The binder, a nanobody, covers a largely hydrophobic pocket on a eukaryotic peptidylprolyl isomerase, together with the loops around it. Aromatic side chains from the strands and a helix line the pocket, charged residues sit at its rim, and a long loop beside it presents a phenylalanine.

Target sequence: MGVTKTIIKEGSGEKPKPGQTVVIEYTGWLKDASKSDKKGNKFDSSVGRGDFEVKIGVGQVIRGWDEGVTQMRVGEKATLDISRLNSPGTDSMPSDFGYGARGFPGHIPANADLMFDVELKDLK

Starting nanobody: QLQLVESGGGLVQAGGSMRLSCAASRNFGSYLVGWHRQAPGKQRELVAKILDGETNYADSVKGRFTISRDNTKNTVYLQMNSLKVEDTAVYYCAAFDRMKWESYWGQGTQVTVSS

The two are predicted to dock like this:
């Protein structure tokens, strides 16, 4: 399991089931172990753009969200500490050119570890 | 799968202008989209990116290049003005889905700037 959830504010509602649409407010940072909260460069946030809605637990988001958010209850705020790479034995990626690839070179690394603050606002 | 097709490259004289297009096979308005380039013998570099109307540029092209997006045509553009020989490269369109952490790349279009 490559995700650790730390509760910021407890929720009281139900947990999402796989395939359910969640309504989320989030901010994401690249992980920086030298920081006390591990939050390095911010790469994305839904704050100011409206809540993010997605089917959870079904591969529509990164695995750390599918695993972490399905552990949350409606009303909960939590930090997700996501390790994107725990596979032994390979750092090689297919060529990024002409294929679906990870990252956005020069801005977002392919194998980044991530920190997210997430609020699960609702289920649909 | 999202497919990206670049067009508009070719040969241009130094000081000239050229507009590249990146057409997507479906709506990609929520994606971070950008142009990278790779000159002979050099590492690929991010030239310009656009997300939610916010644009950013490499220092080497600021003031000369403009990235823009037309969501009604599922197309992102790179307007290149005041071209220099140093801008000669293969230019690649890239789109990044931050939710799936997946990126998609076009096959590239050659830009050659002659003196």
């Amino acid at each position: 399991m490559g995700v650790t959830k730390t509760i910021i504010k407890e929720g009281s509602g139900e947990k999402p089931k796989p395939g359910q649409t969640v309504v989320i407010e989030y901010t994401g940072w690249l992980k920086d172990a030298s920081k006390s909260d591990k939050k390095g460069n911010k790469f994305d946030s839904s704050v100011g753009r409206g809540d993010f809605e997605v089917k959870i637990g079904v591969g529509q988001v990164i695995r750390g969200w599918d695993e972490g958010v399905t552990q949350m209850r409606v009303g909960e705020k939590a930090t997700l500490d996501i390790s994107r790479l725990n596979s032994p034995g390979t750092d090689s990626m297919p060529s990024d050119f002409g294929y679906g690839a990870r990252g956005f070179p020069g801005h977002i690394p392919a194998n980044a570890d991530l920190m997210f603050d997430v609020e699960l606002k609702d289920l649909k | 799968q999202l497919q990206l097709v670049e067009s508009g490259g070719g040969l241009v004289q130094a000081g000239g202008s050229m507009r590249l297009s990146c057409a997507a096979s479906r709506n990609f308005g929520s994606y971070l989209v950008g142009w990278h380039r790779q000159a002979p013998g050099k590492q690929r570099e991010l030239v310009a990116k656009i997300l939610d109307g916010e644009t950013n540029y490499a220092d080497s092209v600021k003031g000369r290049f403009t990235i823009s997006r037309d969501n009604t045509k599922n197309t992102v553009y790179l307007q290149m003005n005041s071209l220099k020989v140093e801008d000669t490269a293969v230019y690649y369109c890239a789109a990044f889905d931050r939710m799936k952490w997946e990126s998609y790349w076009g096959q590239g279009t050659q830009v050659t700037v002659s003196s």

All structures and outcomes here come from computational prediction, and none has been tested by experiment. Numbering runs sequentially along each chain and follows no antibody scheme. Residues belong to the binder unless identified as the target's. Each round is compared with the incumbent, the best design up to that point.

Round 1 makes E102K/Y104F in CDR3, and predicted binding is essentially unchanged. E102 only grazes target A101, while K102 and both versions of residue 104 lack a stable partner. Framework R44 also loses its contact with target F97, at no evident net cost. Both changed positions seem peripheral, and the starting design remains the incumbent.

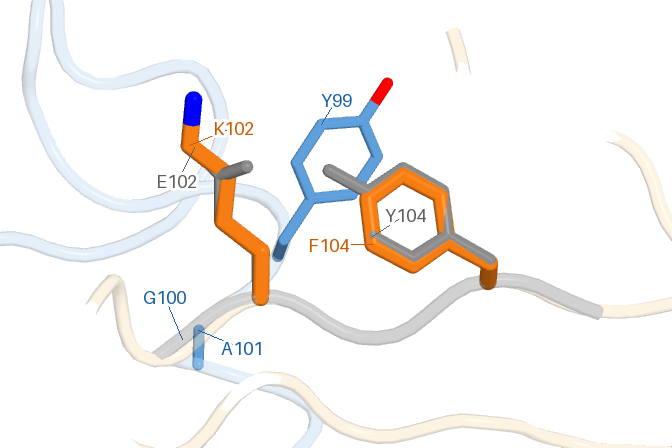
E102K/Y104F near target Y99, G100 and A101, with old side chains in gray, new ones in orange and target residues in blue. These views use one predicted model apiece and draw its polar contacts as dashes; some don't hold up in repeat predictions, and the text doesn't count them.

Round 2, K49E/F96W, is expected to reduce affinity sharply. In the incumbent, K49 of CDR2 lies against target H107, and F96 of CDR3 fits against target G103, F104 and I108. The variant cannot be placed reliably. Either the reversed charge or the larger ring could disturb the fit to this loop, and neither is kept.

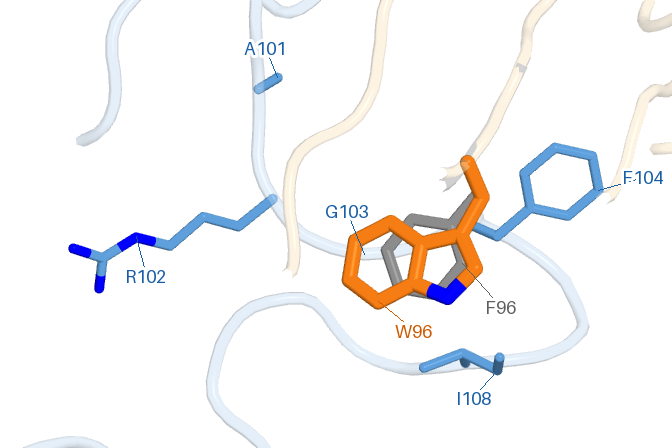
F96W, overlaid on the incumbent's pose, with target A101, R102, G103, F104 and I108.

Round 3 brings S30N/V33Y to CDR1 and is superior by the score. S30 has no lasting contact, whereas the longer N30 reaches target R49 at the rim. Residue 33 only brushes target F104 as either valine or tyrosine, and M99 loses contact with target V61. The new rim contact may explain the gain, although the two changes are not tested separately. Both enter the incumbent.

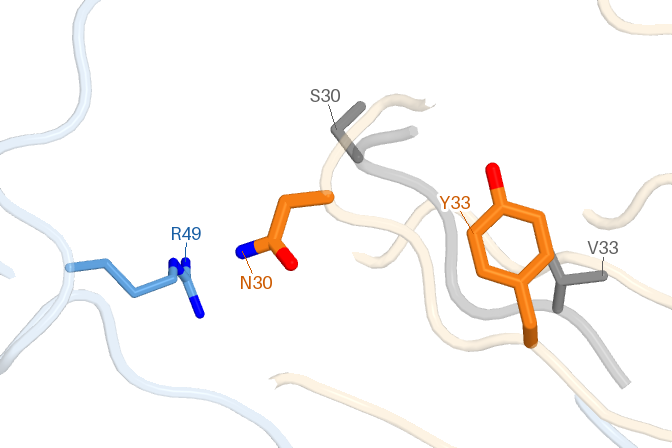
S30N/V33Y with target R49.

In round 4, W101R is predicted to diminish binding greatly. W101 of CDR3 sits among target L30, F43, R84, I108 and L114 and hydrogen-bonds to the backbone of target P109 and A110. With arginine, no dependable binding mode emerges. A flexible, charged side chain is probably a poor substitute for a broad ring in these mostly nonpolar surroundings, and W101 stays.

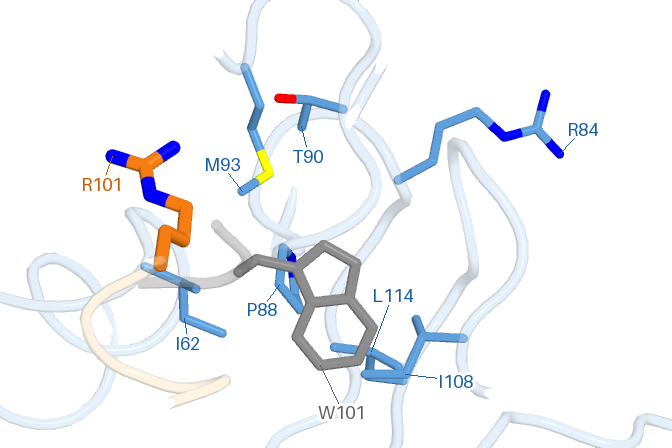
W101R among target I62, R84, P88, I108 and L114.

Round 5 combines L32I/S103R and is far inferior by the score. L32 of CDR1 normally rests on target F104, while S103 of CDR3 hydrogen-bonds to the backbone of target A101 and G103. The variant's placement is uncertain. Isoleucine branches closer to the backbone than leucine, and arginine is much longer than serine, so either might spoil the fit. The pair is dropped.

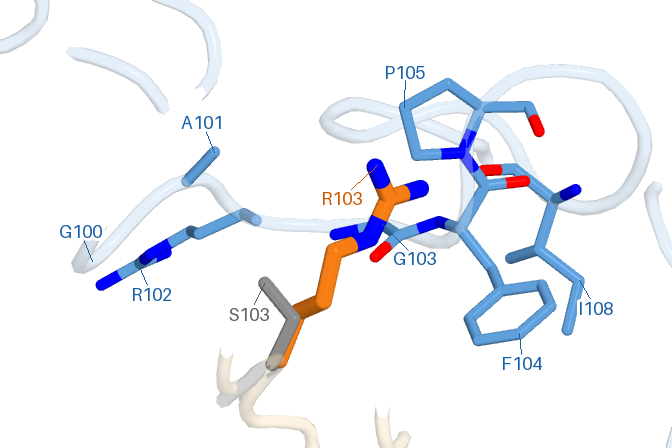
S103R, overlaid on the incumbent's pose, beside target G100 through P105 and I108.

Round 6 tests L32H alone, and a large reduction in affinity is expected. The leucine contact with target F104 gives way to a complex with no well-defined arrangement. Histidine is flatter and more polar, which may suit this nonpolar spot poorly. The incumbent keeps L32.

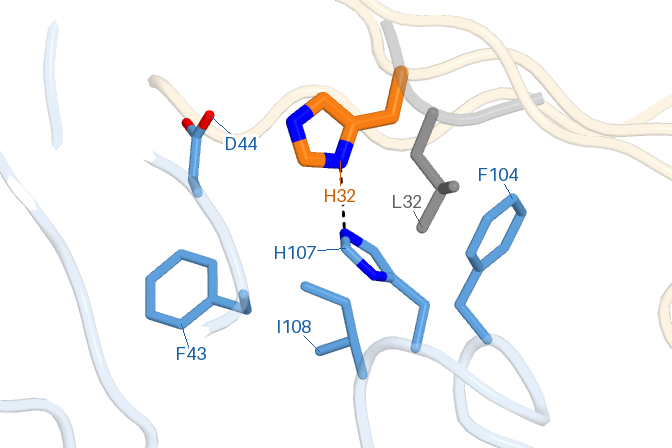
L32H with target F43, D44, F104, H107 and I108.

S103T, in round 7, is predicted to boost binding. Threonine preserves the hydrogen bond to the backbone of target G103 and pairs backbone to backbone with target A101. Nearby, W101 gains contacts with target L85 and A112 and a backbone hydrogen bond to target R102, while leaving target R84. Framework L46 loses target G106. The added methyl group may steady CDR3 while retaining the hydroxyl, and T103 is carried forward.

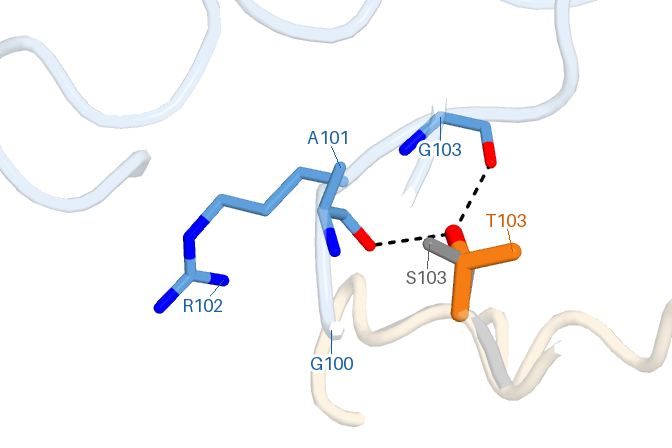
S103T beside target G100, A101, R102 and G103.

Round 8, Y33N/T103L, is inferior by the score. Residue 33 still only skims target F104. L103 lies against target F104 and P105, but the hydrogen bonds to target A101 and G103 disappear. Among other shifts, L46 regains target G106, while N30 loses target R49 and R98 loses target F43. Nonpolar contact may not repay the lost hydrogen bonds, though Y33N could share the blame. The incumbent stands.

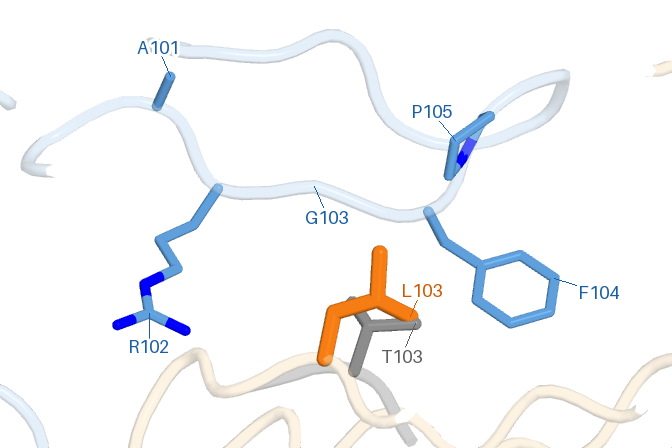
T103L beside target A101 through P105.

Round 9 introduces L32F, which is expected to reduce affinity severely. Leucine meets target F104, but the phenylalanine variant has no trustworthy placement. Since both side chains are hydrophobic, size and shape appear to matter here too. The change is discarded.

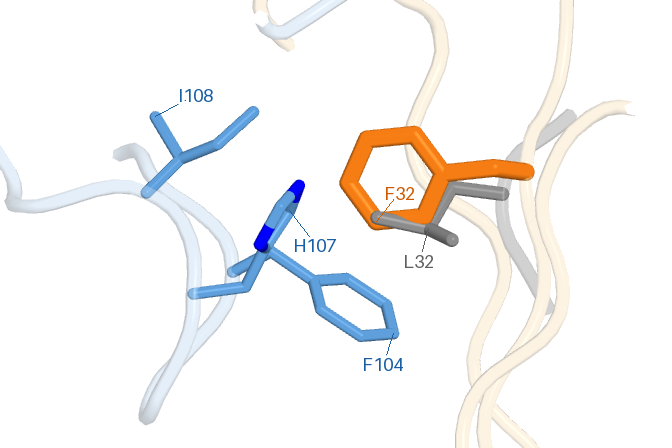
L32F with target F104, H107 and I108.

With L32R in round 10, predicted binding diminishes steeply. Arginine puts a long, charged side chain where leucine touches target F104, plausibly a mismatch in both shape and polarity. The resulting complex is too uncertain to show new contacts, and L32 stays.

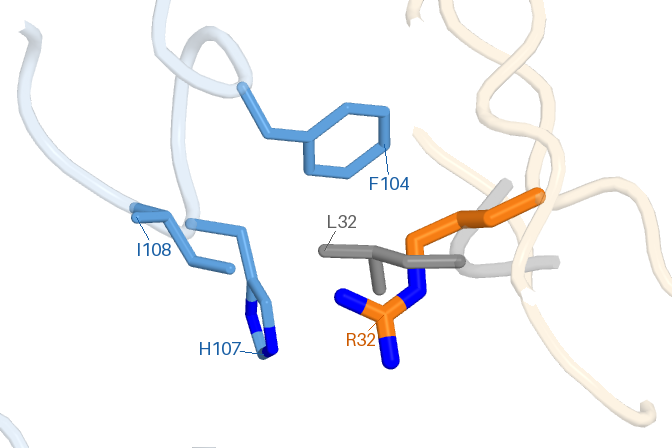
L32R with target F104, H107 and I108.

Round 11 makes D52I in CDR2 and is far inferior by the score. D52 forms a salt bridge with target R49, despite lying near the like charge of target D44. Isoleucine still touches that arginine but cannot pair with its charge. N30 also loses target R49, and W101 loses target L85 and A112. The salt bridge seems to outweigh any repulsion, and D52 is retained.

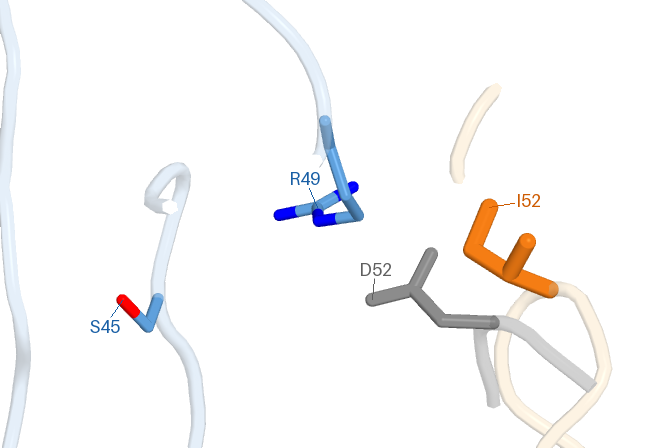
D52I with target S45 and R49.

Round 12, N56D/A94L, is expected to enhance affinity. Residue 56 in CDR2 has no persistent target contact in either form. Residue 94, at the base of CDR3, touches target F104 before and after, and K49 now joins it there, while W101 loses target L85. Leucine plausibly fills space around the target's ring that alanine leaves open, but a contribution from N56D cannot be excluded. Both changes join the incumbent.

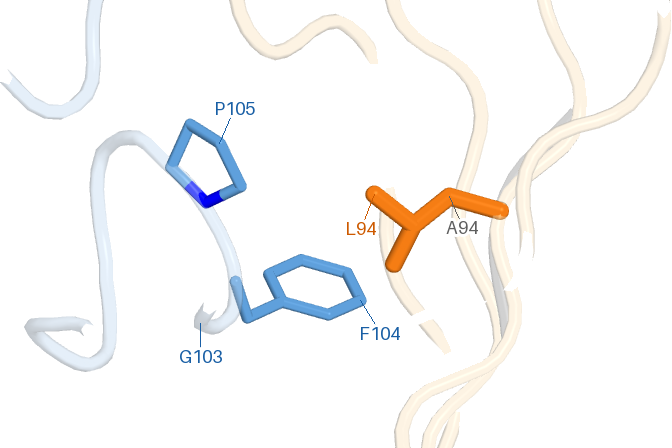
A94L with target G103, F104 and P105.

Round 13 applies R98G/M99L to CDR3 and is predicted to diminish binding markedly. R98 lies on target F43 and forms a salt bridge with target D44, whereas glycine hardly reaches either. L99 keeps methionine's contacts with target Y26, F52 and W65 and its backbone hydrogen bond with target I62, and adds target F116. L51 gains contacts with target K42, F43 and D44. Losing the arginine is the likelier cause, though it is not isolated, and neither change is kept.

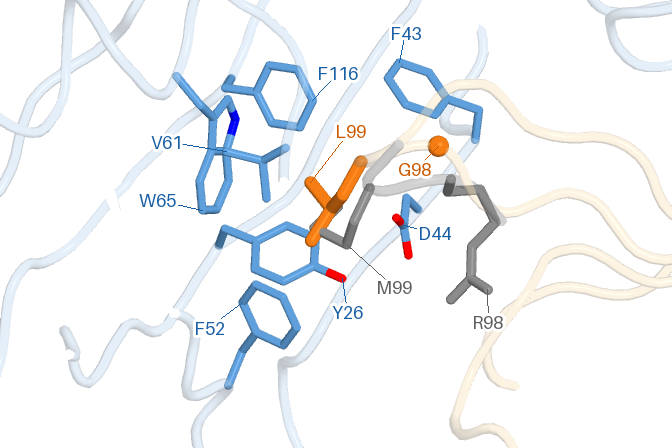
R98G/M99L among target Y26, F43, D44, F52, W65 and F116.

For round 14, R98Y/T103N, the expected affinity is much reduced. Tyrosine cannot reproduce the salt bridge from R98 to target D44. Asparagine alters the geometry where T103 touches target R102 and bonds to the backbone of target G103. No reliable complex is available to separate these effects, and the incumbent holds.

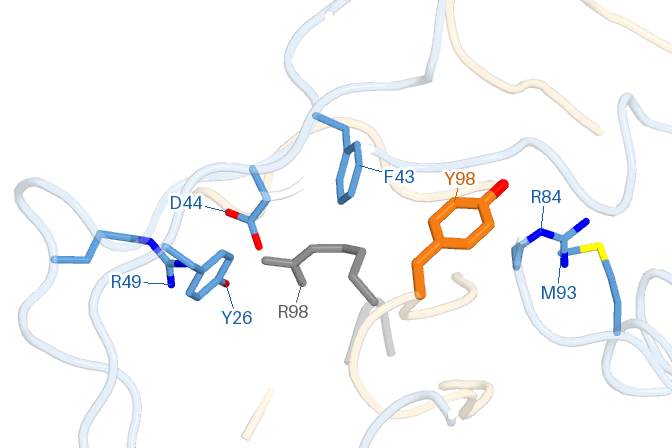
R98Y with target Y26, F43, D44 and R49.

Round 15 pairs K100N/W101F and is far inferior by the score. Residue 100 trades contact with target Q60 for target V61 and a backbone hydrogen bond to target R102. F101 keeps target F43, I62 and L114 and adds target L85, but loses target P88 and I108 and the hydrogen bonds to target P109 and A110. N30 and R98 also part from target R49 and F43, respectively. The smaller ring, lacking tryptophan's NH, probably serves this site less well, though K100N may contribute. Both are set aside.

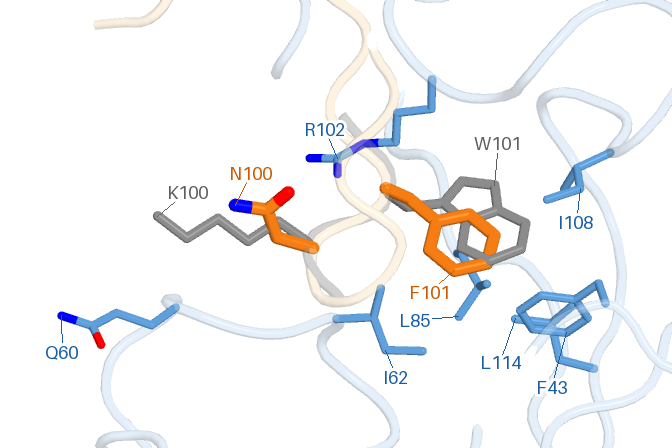
K100N/W101F with target F43, Q60, I62, L85, R102, I108 and L114.

In round 16, L32Q/F96V is predicted to diminish binding heavily. Both original residues touch target F104, and F96 also meets target G103 and I108. The variant finds no convincing position. Making one neighbor of the target's ring polar and shrinking another may undo its hydrophobic enclosure, and the incumbent is unchanged.

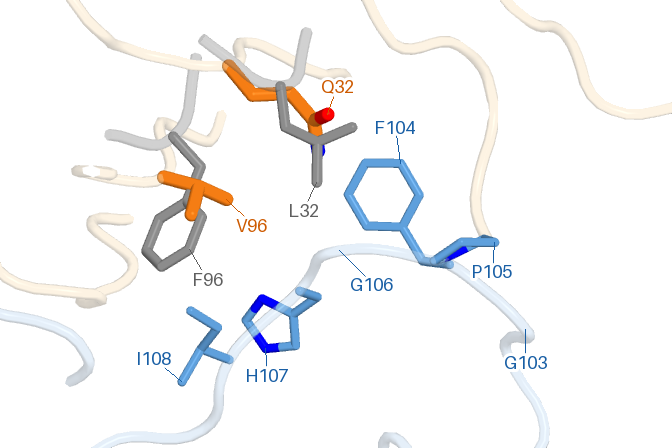
L32Q/F96V beside target G103 through I108.

Round 17, L32Y/K100W, is expected to reduce affinity greatly. Bulky aromatics replace the leucine on target F104 and the lysine on target Q60, and the new contacts cannot be assigned with confidence. L32Y is a reasonable suspect given the single changes at that position, but the effect of K100W is unresolved. Neither is adopted.

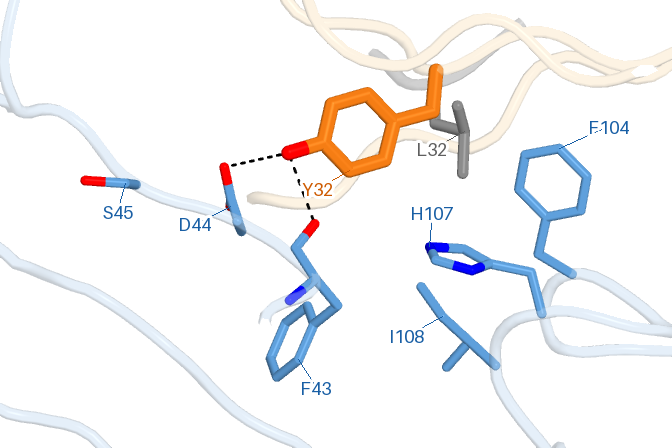
L32Y with target F43, D44, S45, F104, H107 and I108.

The best design overall is the incumbent from round 12, carrying S30N/V33Y/N56D/A94L/S103T. It is far superior to the start by the score, and its interface is predicted with confidence.

Final nanobody: QLQLVESGGGLVQAGGSMRLSCAASRNFGNYLYGWHRQAPGKQRELVAKILDGETDYADSVKGRFTISRDNTKNTVYLQMNSLKVEDTAVYYCLAFDRMKWETYWGQGTQVTVSS

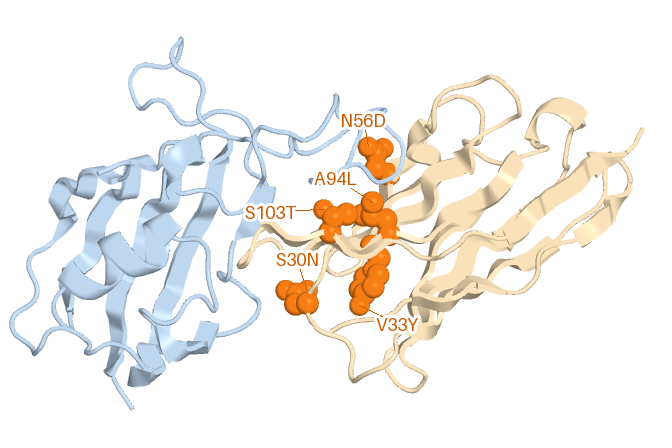
The whole final complex, with the target in pale blue, the binder in pale orange and side chains that differ from the start as orange spheres.

The predictions favor a closely fitted, mostly hydrophobic cradle around target F104, built from binder L32, L94 and F96 with H36, L46 and K49. Leucine is preferred at 32, where aromatic, polar and charged replacements all fare much worse. Position 94 has room for leucine, while variants that enlarge or shrink F96 do poorly, each alongside a second change.

In and beside the pocket, the favored design sets M99 against the target's aromatic lining and uses W101 for both broad nonpolar contact and hydrogen bonds to the target backbone. Position 103 does best with a small hydroxyl side chain, threonine ahead of serine. At the rim, the predictions favor complementary charges, with D52 facing target R49 and R98 facing target D44, and N30 adds a contact alongside. They argue against removing either salt bridge, replacing W101 with a smaller or charged residue, or giving up L32.